# Designing a minibinder for a Lewinellaceae sorting domain protein

The target is a secretion system C-terminal sorting domain-containing protein from Lewinellaceae.

Target sequence: MFTLLLSLILSTGAPAIELPNPDAEPLITRSVVYDDRIELTVANLEKERTLIRLLDYETEAVHFAQRIDDHNGYTIHLSLEKLPKGRYVISVQKGDTERQQIVKKTDVGIICSGWK

Starting binder: MRLTVQETDDGWSARIRFPDEEPSRDEILEIFFKALYEYVEDEDEDVEFRLRKIEQRRDKNGDFYAYIYAERYPAQ

In silico complex, binder last:
């Protein structure tokens, strides 16, 4: 994350420099787990409307949804405490870009996939 | 005791909090692999693991933490 952000900073306003110029700034997502709660941080939102959802993996039922407007970064806490054991999906959608993470709640804790 | 597992690009990293006593290495690995096998079974993948690192720390409050890093071992 830090290296990617540094690359973005270095590419600003310097087209004559040999640095790579990425065509798209990626949607940045990061999860940190505390007990049955997930601290989700999203960044590089460019103040675009962003939809955060917690979905049931099997049924796609929406357990939580929050819309974010006029922010470049945002942190939200998702609680799985009252949810049954099973698989869930965290979905972050910024415009046409979406990233997802599978989260499995078990008897002993939480397992998170990579972001896709 | 509380377990967190995070899949990484190369495998899985994990943290286990032990509130009572310092855990043995065997206990740490048993907890980690039980959780990981349940997870990979749900994903219907035939995955082998290579244990890369196991580390124990005690924080300022006296809690014991174990940190595990395992790499995915690709099939030939």
């Amino acid at each position: 994350m830090f290296t990617l952000l540094l690359s973005l900073i270095l590419s600003t306003g310097a087209p004559a420099i040999e640095l790579p110029n990425p065509d798209a700034e990626p949607l940045i997502t990061r999860s940190v787990v505390y007990d049955d709660r997930i601290e989700l941080t999203v960044a590089n939102l460019e103040k675009e409307r962003t939809l955060i959802r917690l979905l049931d993996y099997e049924t796609e039922a929406v357990h939580f949804a929050q819309r974010i407007d006029d922010h470049n970064g945002y942190t939200i806490h998702l609680s799985l405490e009252k949810l049954p054991k099973g698989r869930y999906v965290i979905s972050v959608q910024k415009g046409d870009t979406e990233r997802q993470q599978i989260v499995k709640k078990t008897d002993v804790g939480i397992i998170c996939s990579g972001w896709k | 005791m509380r377990l967190t597992v995070q899949e990484t690009d190369d495998g899985w990293s994990a943290r286990i909090r032990f509130p009572d006593e310092e855990p043995s290495r065997d206990e740490i690995l048993e907890i980690f692999f039980k959780a990981l096998y349940e997870y990979v079974e749900d994903e219907d993948e035939d995955v082998e693991f290579r244990l890369r690192k196991i580390e124990q720390r005690r924080d300022k409050n006296g809690d014991f933490y174990a940190y595990i890093y395992a790499e995915r071992y690709p099939a030939q």

All structures and binding effects here are predicted rather than measured, and could be mistaken.

## Round 1: V5->I

Would V5->I hurt how this binder sticks to the target? No, it is predicted to help, and this design becomes the incumbent, the best so far.

In the binder's first strand, either residue makes backbone hydrogen bonds with target I110 and C112 and rests against I111. Binder Q6 also moves its hydrogen bond from the backbone of target S113 to that of S31. Isoleucine suits a strand and a greasy neighbour, but so does valine, so the contacts leave the gain unexplained.

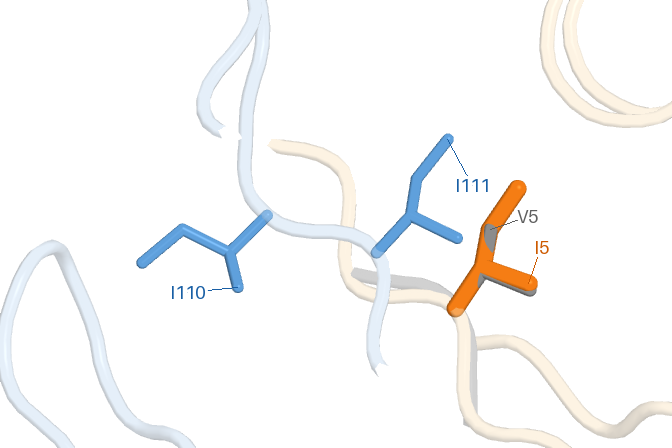
V5->I beside target I110 and I111, with the old binder laid onto the new pose, the old side chain gray, the new one orange and target residues blue. Here and below, any dashes link polar atoms that lie close in one sampled model; the discussion ignores those that don't recur across predictions.

## Round 2: Q76->M

Does Q76->M help or harm binding? Neither, really, in the prediction, so the incumbent stays.

Neither residue makes lasting contact with the target from the binder's tail, which probably explains the indifference.

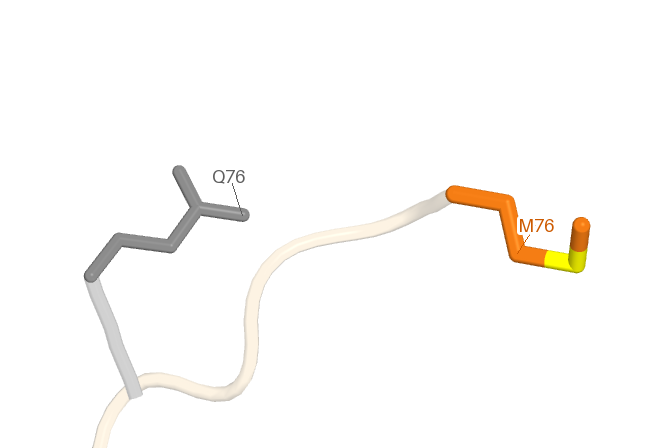
Q76->M, with the old binder laid onto the new pose and no target residue near enough to draw.

## Round 3: Y39->F

What happens to binding if we go with Y39->F? It is predicted to improve, and the mutation is kept.

In the binder's first helix, Y39 lies against target K104 and I111. F39 also reaches target R87, I102 and S113, and its backbone hydrogen-bonds to R87. Shedding the polar hydroxyl may let the ring settle more fully into this partly hydrophobic patch.

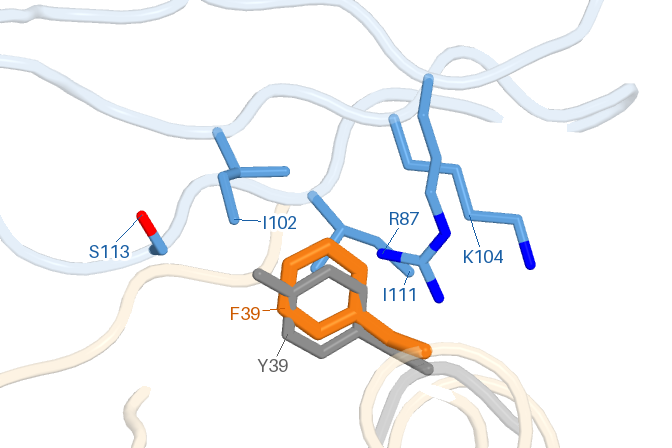
Y39->F among target R87, I102, K104, I111 and S113.

## Round 4: L3->W/D42->S/E43->D

Is L3->W/D42->S/E43->D likely to hurt the interaction? Yes, it is predicted to, and the incumbent stands.

Binder W3 keeps leucine's backbone bonds to target V108 and I110 while spreading across T106, G109 and I111. On the helix, S42 gives up the salt bridge to target R87, and D43 loses glutamate's faint contact with Y57, R87 and I102. Either the bulky ring or the lost charge pairing could be responsible.

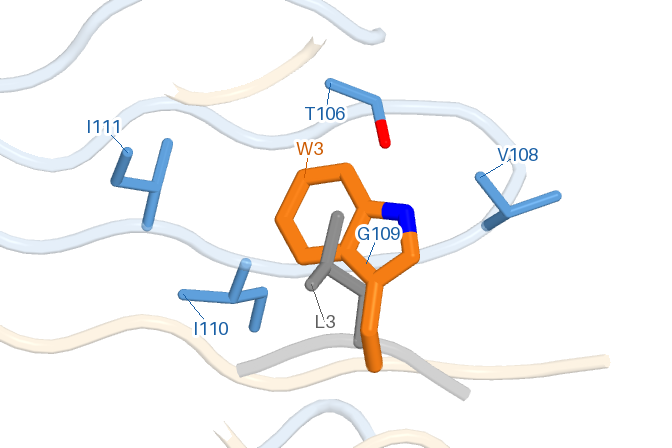
L3->W beside target T106, V108, G109, I110 and I111.

## Round 5: F39->L

Gain, loss or no change from F39->L? A large predicted loss, so F39 stays.

The binder no longer has a reliable modelled position on the target. Leucine is hydrophobic, but it probably cannot cover the patch around target I102, K104 and I111 as a flat ring does.

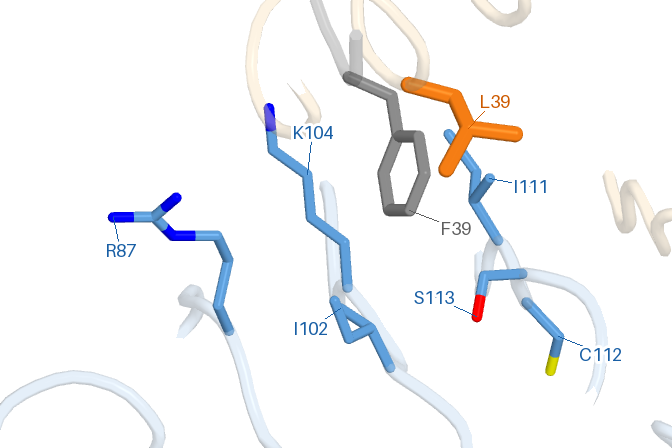
F39->L near target R87, I102, K104, I111, C112 and S113.

## Round 6: F39->M

Does F39->M favour or disfavour binding? It strongly disfavours predicted binding and is dropped.

Again, no convincing bound arrangement emerges. Methionine offers length and flexibility without a rigid face. Since tyrosine and phenylalanine both support a complex, binder position 39 seems to need an aromatic ring.

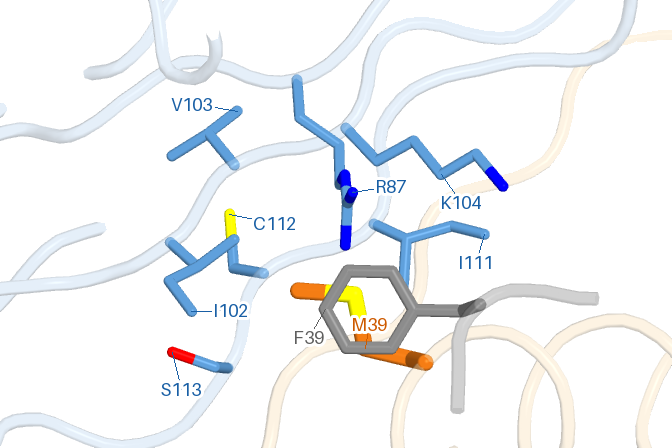
F39->M near target R87, I102, V103, K104, I111, C112 and S113.

## Round 7: I5->A

Would I5->A weaken the binder's hold? No, the prediction shows no real effect, and the incumbent keeps I5.

Binder A5 retains the backbone bonds to target I110 and C112 and still touches I111. Meanwhile W12, on the binder's second strand, comes to rest on target I111 and C112, perhaps making up for the smaller side chain.

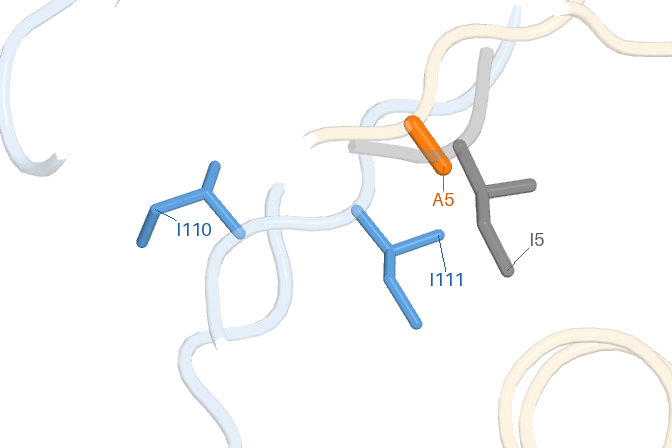
I5->A beside target I110 and I111.

## Round 8: M1->G/I5->T

Does M1->G/I5->T help or harm? It harms predicted binding badly, and neither mutation is kept.

The complex can no longer be modelled with confidence. Glycine removes the binder side chain that leans on target V108, while threonine brings a hydroxyl beside hydrophobic target I111. Alanine's tolerance at position 5 argues against lost bulk there as the cause, but the two mutations cannot be separated.

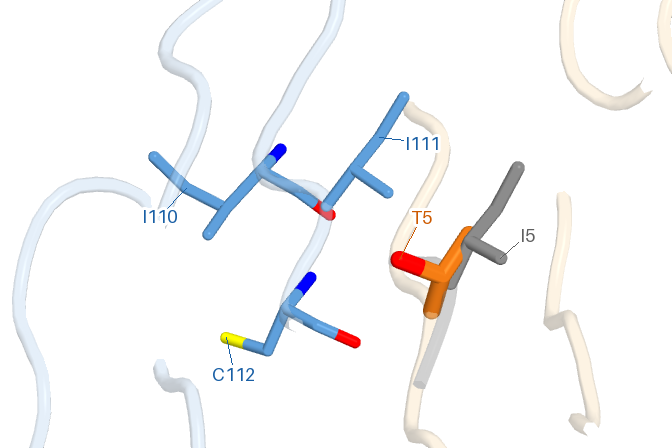
I5->T near target I110, I111 and C112, with the variant laid onto the earlier design's pose.

## Round 9: E7->D

What happens to binding with E7->D? It is predicted to get much weaker, so E7 remains.

Binder E7 pairs its backbone with target C112, lies along S113 and G114, and hydrogen-bonds to the G114 backbone. With aspartate, the binder's placement becomes uncertain. The charge is unchanged, so shorter reach or aspartate's poor fit in strands may be the problem.

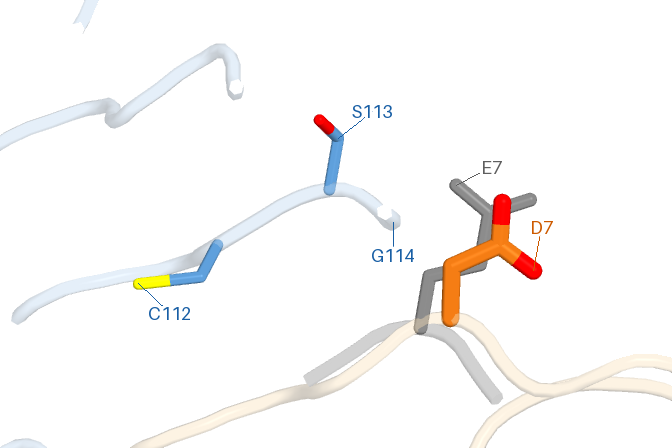
E7->D near target C112, S113 and G114.

## Round 10: A35->Y

Is A35->Y likely to hurt the interaction? No, it is expected to help, and it joins the incumbent.

From the binder's first helix, alanine only grazes target I111. Tyrosine reaches target T106 and V108 and hydrogen-bonds to D107, while binder E41 gains a salt bridge to target R87. The ring plausibly fills unused space, with its polar tip suiting the target's loop.

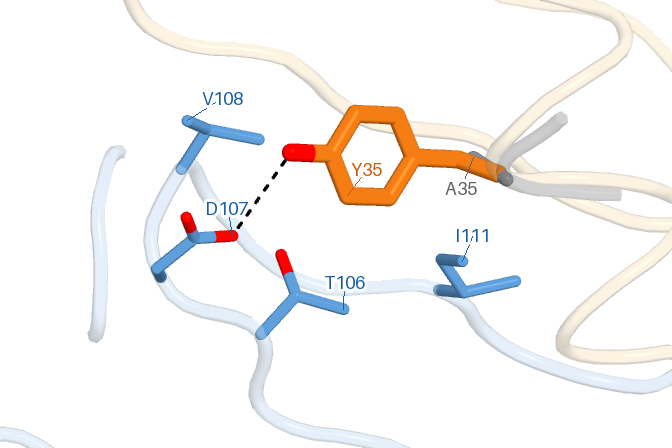
A35->Y beside target T106, D107, V108 and I111.

## Round 11: L3->Y

Gain, loss or no change from L3->Y? A large loss is predicted, and leucine stays.

Binder Y3 preserves the strand pairing, hydrogen-bonds to target T106 and adds contact with G109, I110 and I111. However, binder Y35 loses its hold on target T106 and D107, and binder R2 leaves target D35. The tyrosines may compete for space. Crowding could also apply to the earlier W3, though that design lacks Y35.

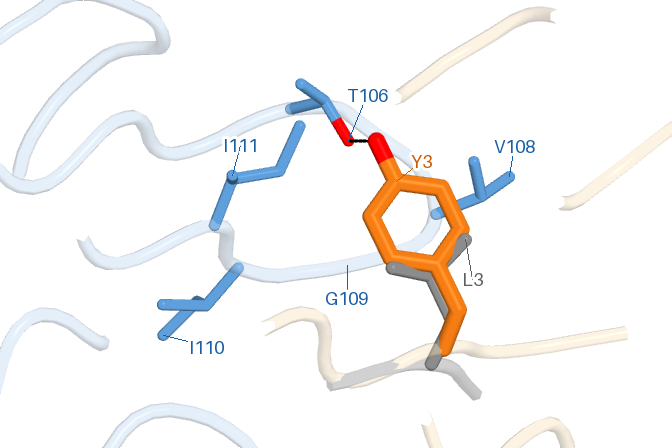
L3->Y beside target T106, V108, G109, I110 and I111.

## Round 12: E41->D/D42->E

Does E41->D/D42->E favour or disfavour binding? It favours binding in the model, and both mutations carry forward.

Binder D41 surrenders the salt bridge to target R87, but binder E43 takes it up and also hydrogen-bonds to target Y57. Binder position 42, without a stable contact in the incumbent, now forms a salt bridge to target K104 and a backbone hydrogen bond to R87. The helix's acids appear better matched to these basic residues, though the credit belongs to the pair.

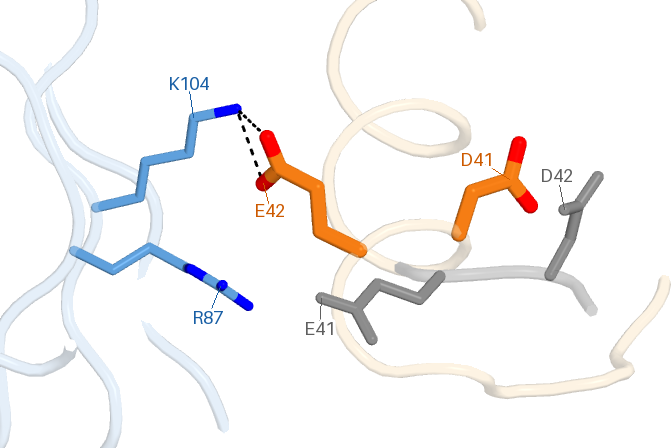
E41->D/D42->E near target R87 and K104, with the old binder laid onto the new pose.

## Round 13: E7->L/E38->D/E42->A

Would E7->L/E38->D/E42->A hurt binding? Yes, it is predicted to hurt a great deal, and the incumbent holds.

Binder L7 keeps the strand pairing but loses the hydrogen bond to target G114. D38 still forms a salt bridge with target K104, whereas A42 loses that link and only brushes R87. Binder E43 also loses its bond to target Y57. These polar losses probably outweigh new contacts from binder Q6 and F39, but no single mutation can be blamed.

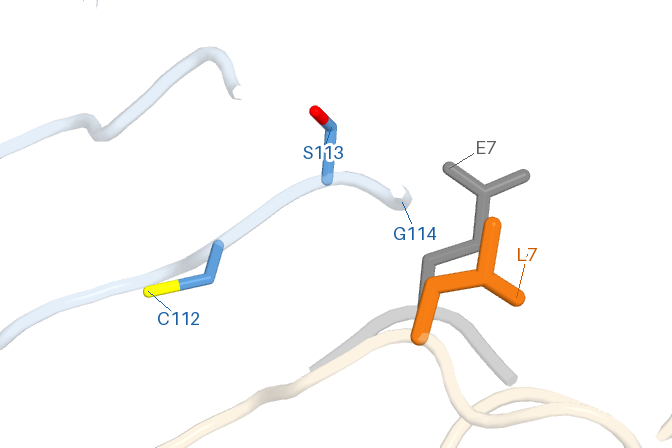
E7->L beside target C112, S113 and G114.

## Round 14: R2->Q/E7->Q/E38->D

Does R2->Q/E7->Q/E38->D help or harm? It harms predicted binding, so all three are discarded.

Binder Q7 reproduces glutamate's contacts, including the bond to target G114. Binder Q2 loses the salt bridge to target D36 and contact with V108 and G109. This time binder D38 misses target K104, and the bond from binder E43 to target Y57 goes too. The broken salt bridges are the likelier cause, though untested separately.

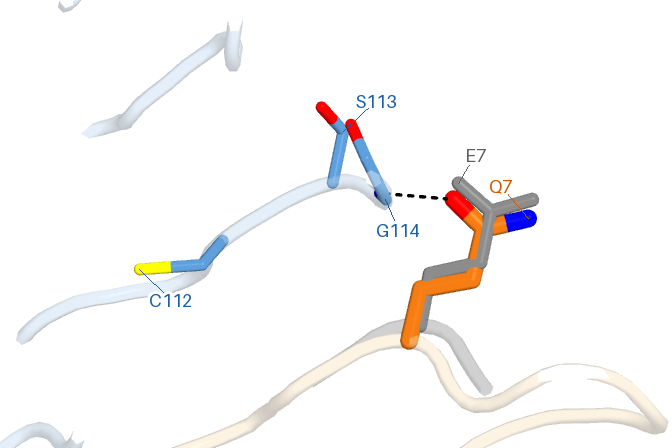
E7->Q beside target C112, S113 and G114.

## Round 15: T4->I/Q6->M/K34->G

What happens to binding with T4->I/Q6->M/K34->G? The predicted binding improves, and the incumbent takes all three.

Binder I4 rests on target V33, as threonine does. M6 trades glutamine's hydrogen bond to the backbone of target S31 for contact with V33 and C112. Binder position 34 stays clear of the target, while binder W12 and Y35 gain contact with target I111, and W12 with C112. A more continuous hydrophobic surface may explain the joint benefit.

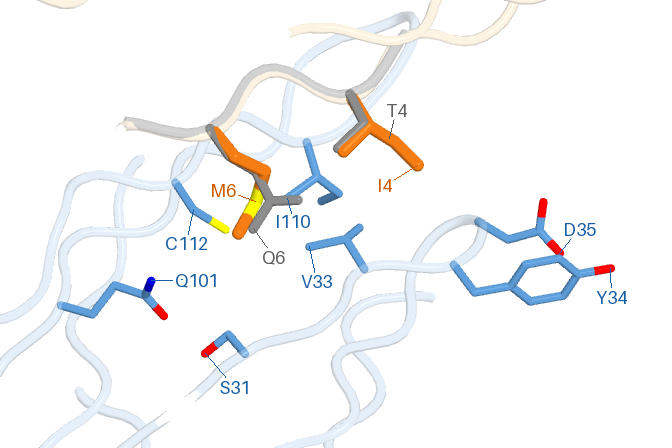
T4->I/Q6->M near target S31, V33, Y34, D35, Q101, I110 and C112.

## Round 16: E38->F

Is E38->F likely to hurt the interaction? Yes, the predicted damage is large, and E38 stays.

Phenylalanine replaces a salt bridge to target K104 with a glancing contact, and binder E43 no longer lies against target Y57 and I102. This helix position seems to need charge more than hydrophobic bulk.

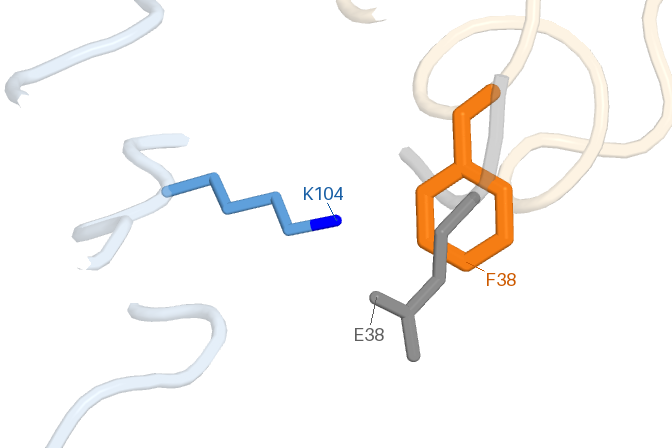
E38->F beside target K104.

## The best design

The round 15 design is the best overall, with a confidently modelled interface and far better predicted binding than the start. It carries T4->I/V5->I/Q6->M/K34->G/A35->Y/Y39->F/E41->D/D42->E.

Final binder: MRLIIMETDDGWSARIRFPDEEPSRDEILEIFFGYLYEFVDEEDEDVEFRLRKIEQRRDKNGDFYAYIYAERYPAQ

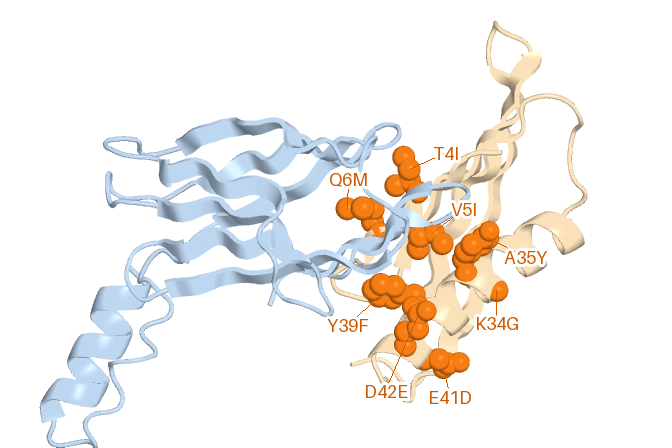
The final complex, with the target pale blue, the binder pale orange and side chains that differ from the start as orange spheres.

## What this target wants

The predictions favour a binder strand whose positions 3, 5 and 7 pair their backbones with target V108, I110 and C112. Hydrophobic side chains surround that pairing: binder M1 and L3 on target V108, I4 and M6 on V33, and I5 and W12 on I111. Position 5 also tolerates alanine. At the strand's ends, binder R2 pairs with target D36, and E7 reaches the backbone of target G114.

On the binder's helix, the predictions favour phenylalanine at 39, against target I102, K104 and I111, and tyrosine at 35, against T106 and V108. Glutamates complete the interface, with binder E38 and E42 meeting target K104, and E43 meeting R87 and Y57.

The models argue against leucine or methionine at binder position 39, aspartate at 7, large rings at 3 and phenylalanine at 38. Combinations that strip salt bridges also fare poorly, as does glycine at 1 together with threonine at 5.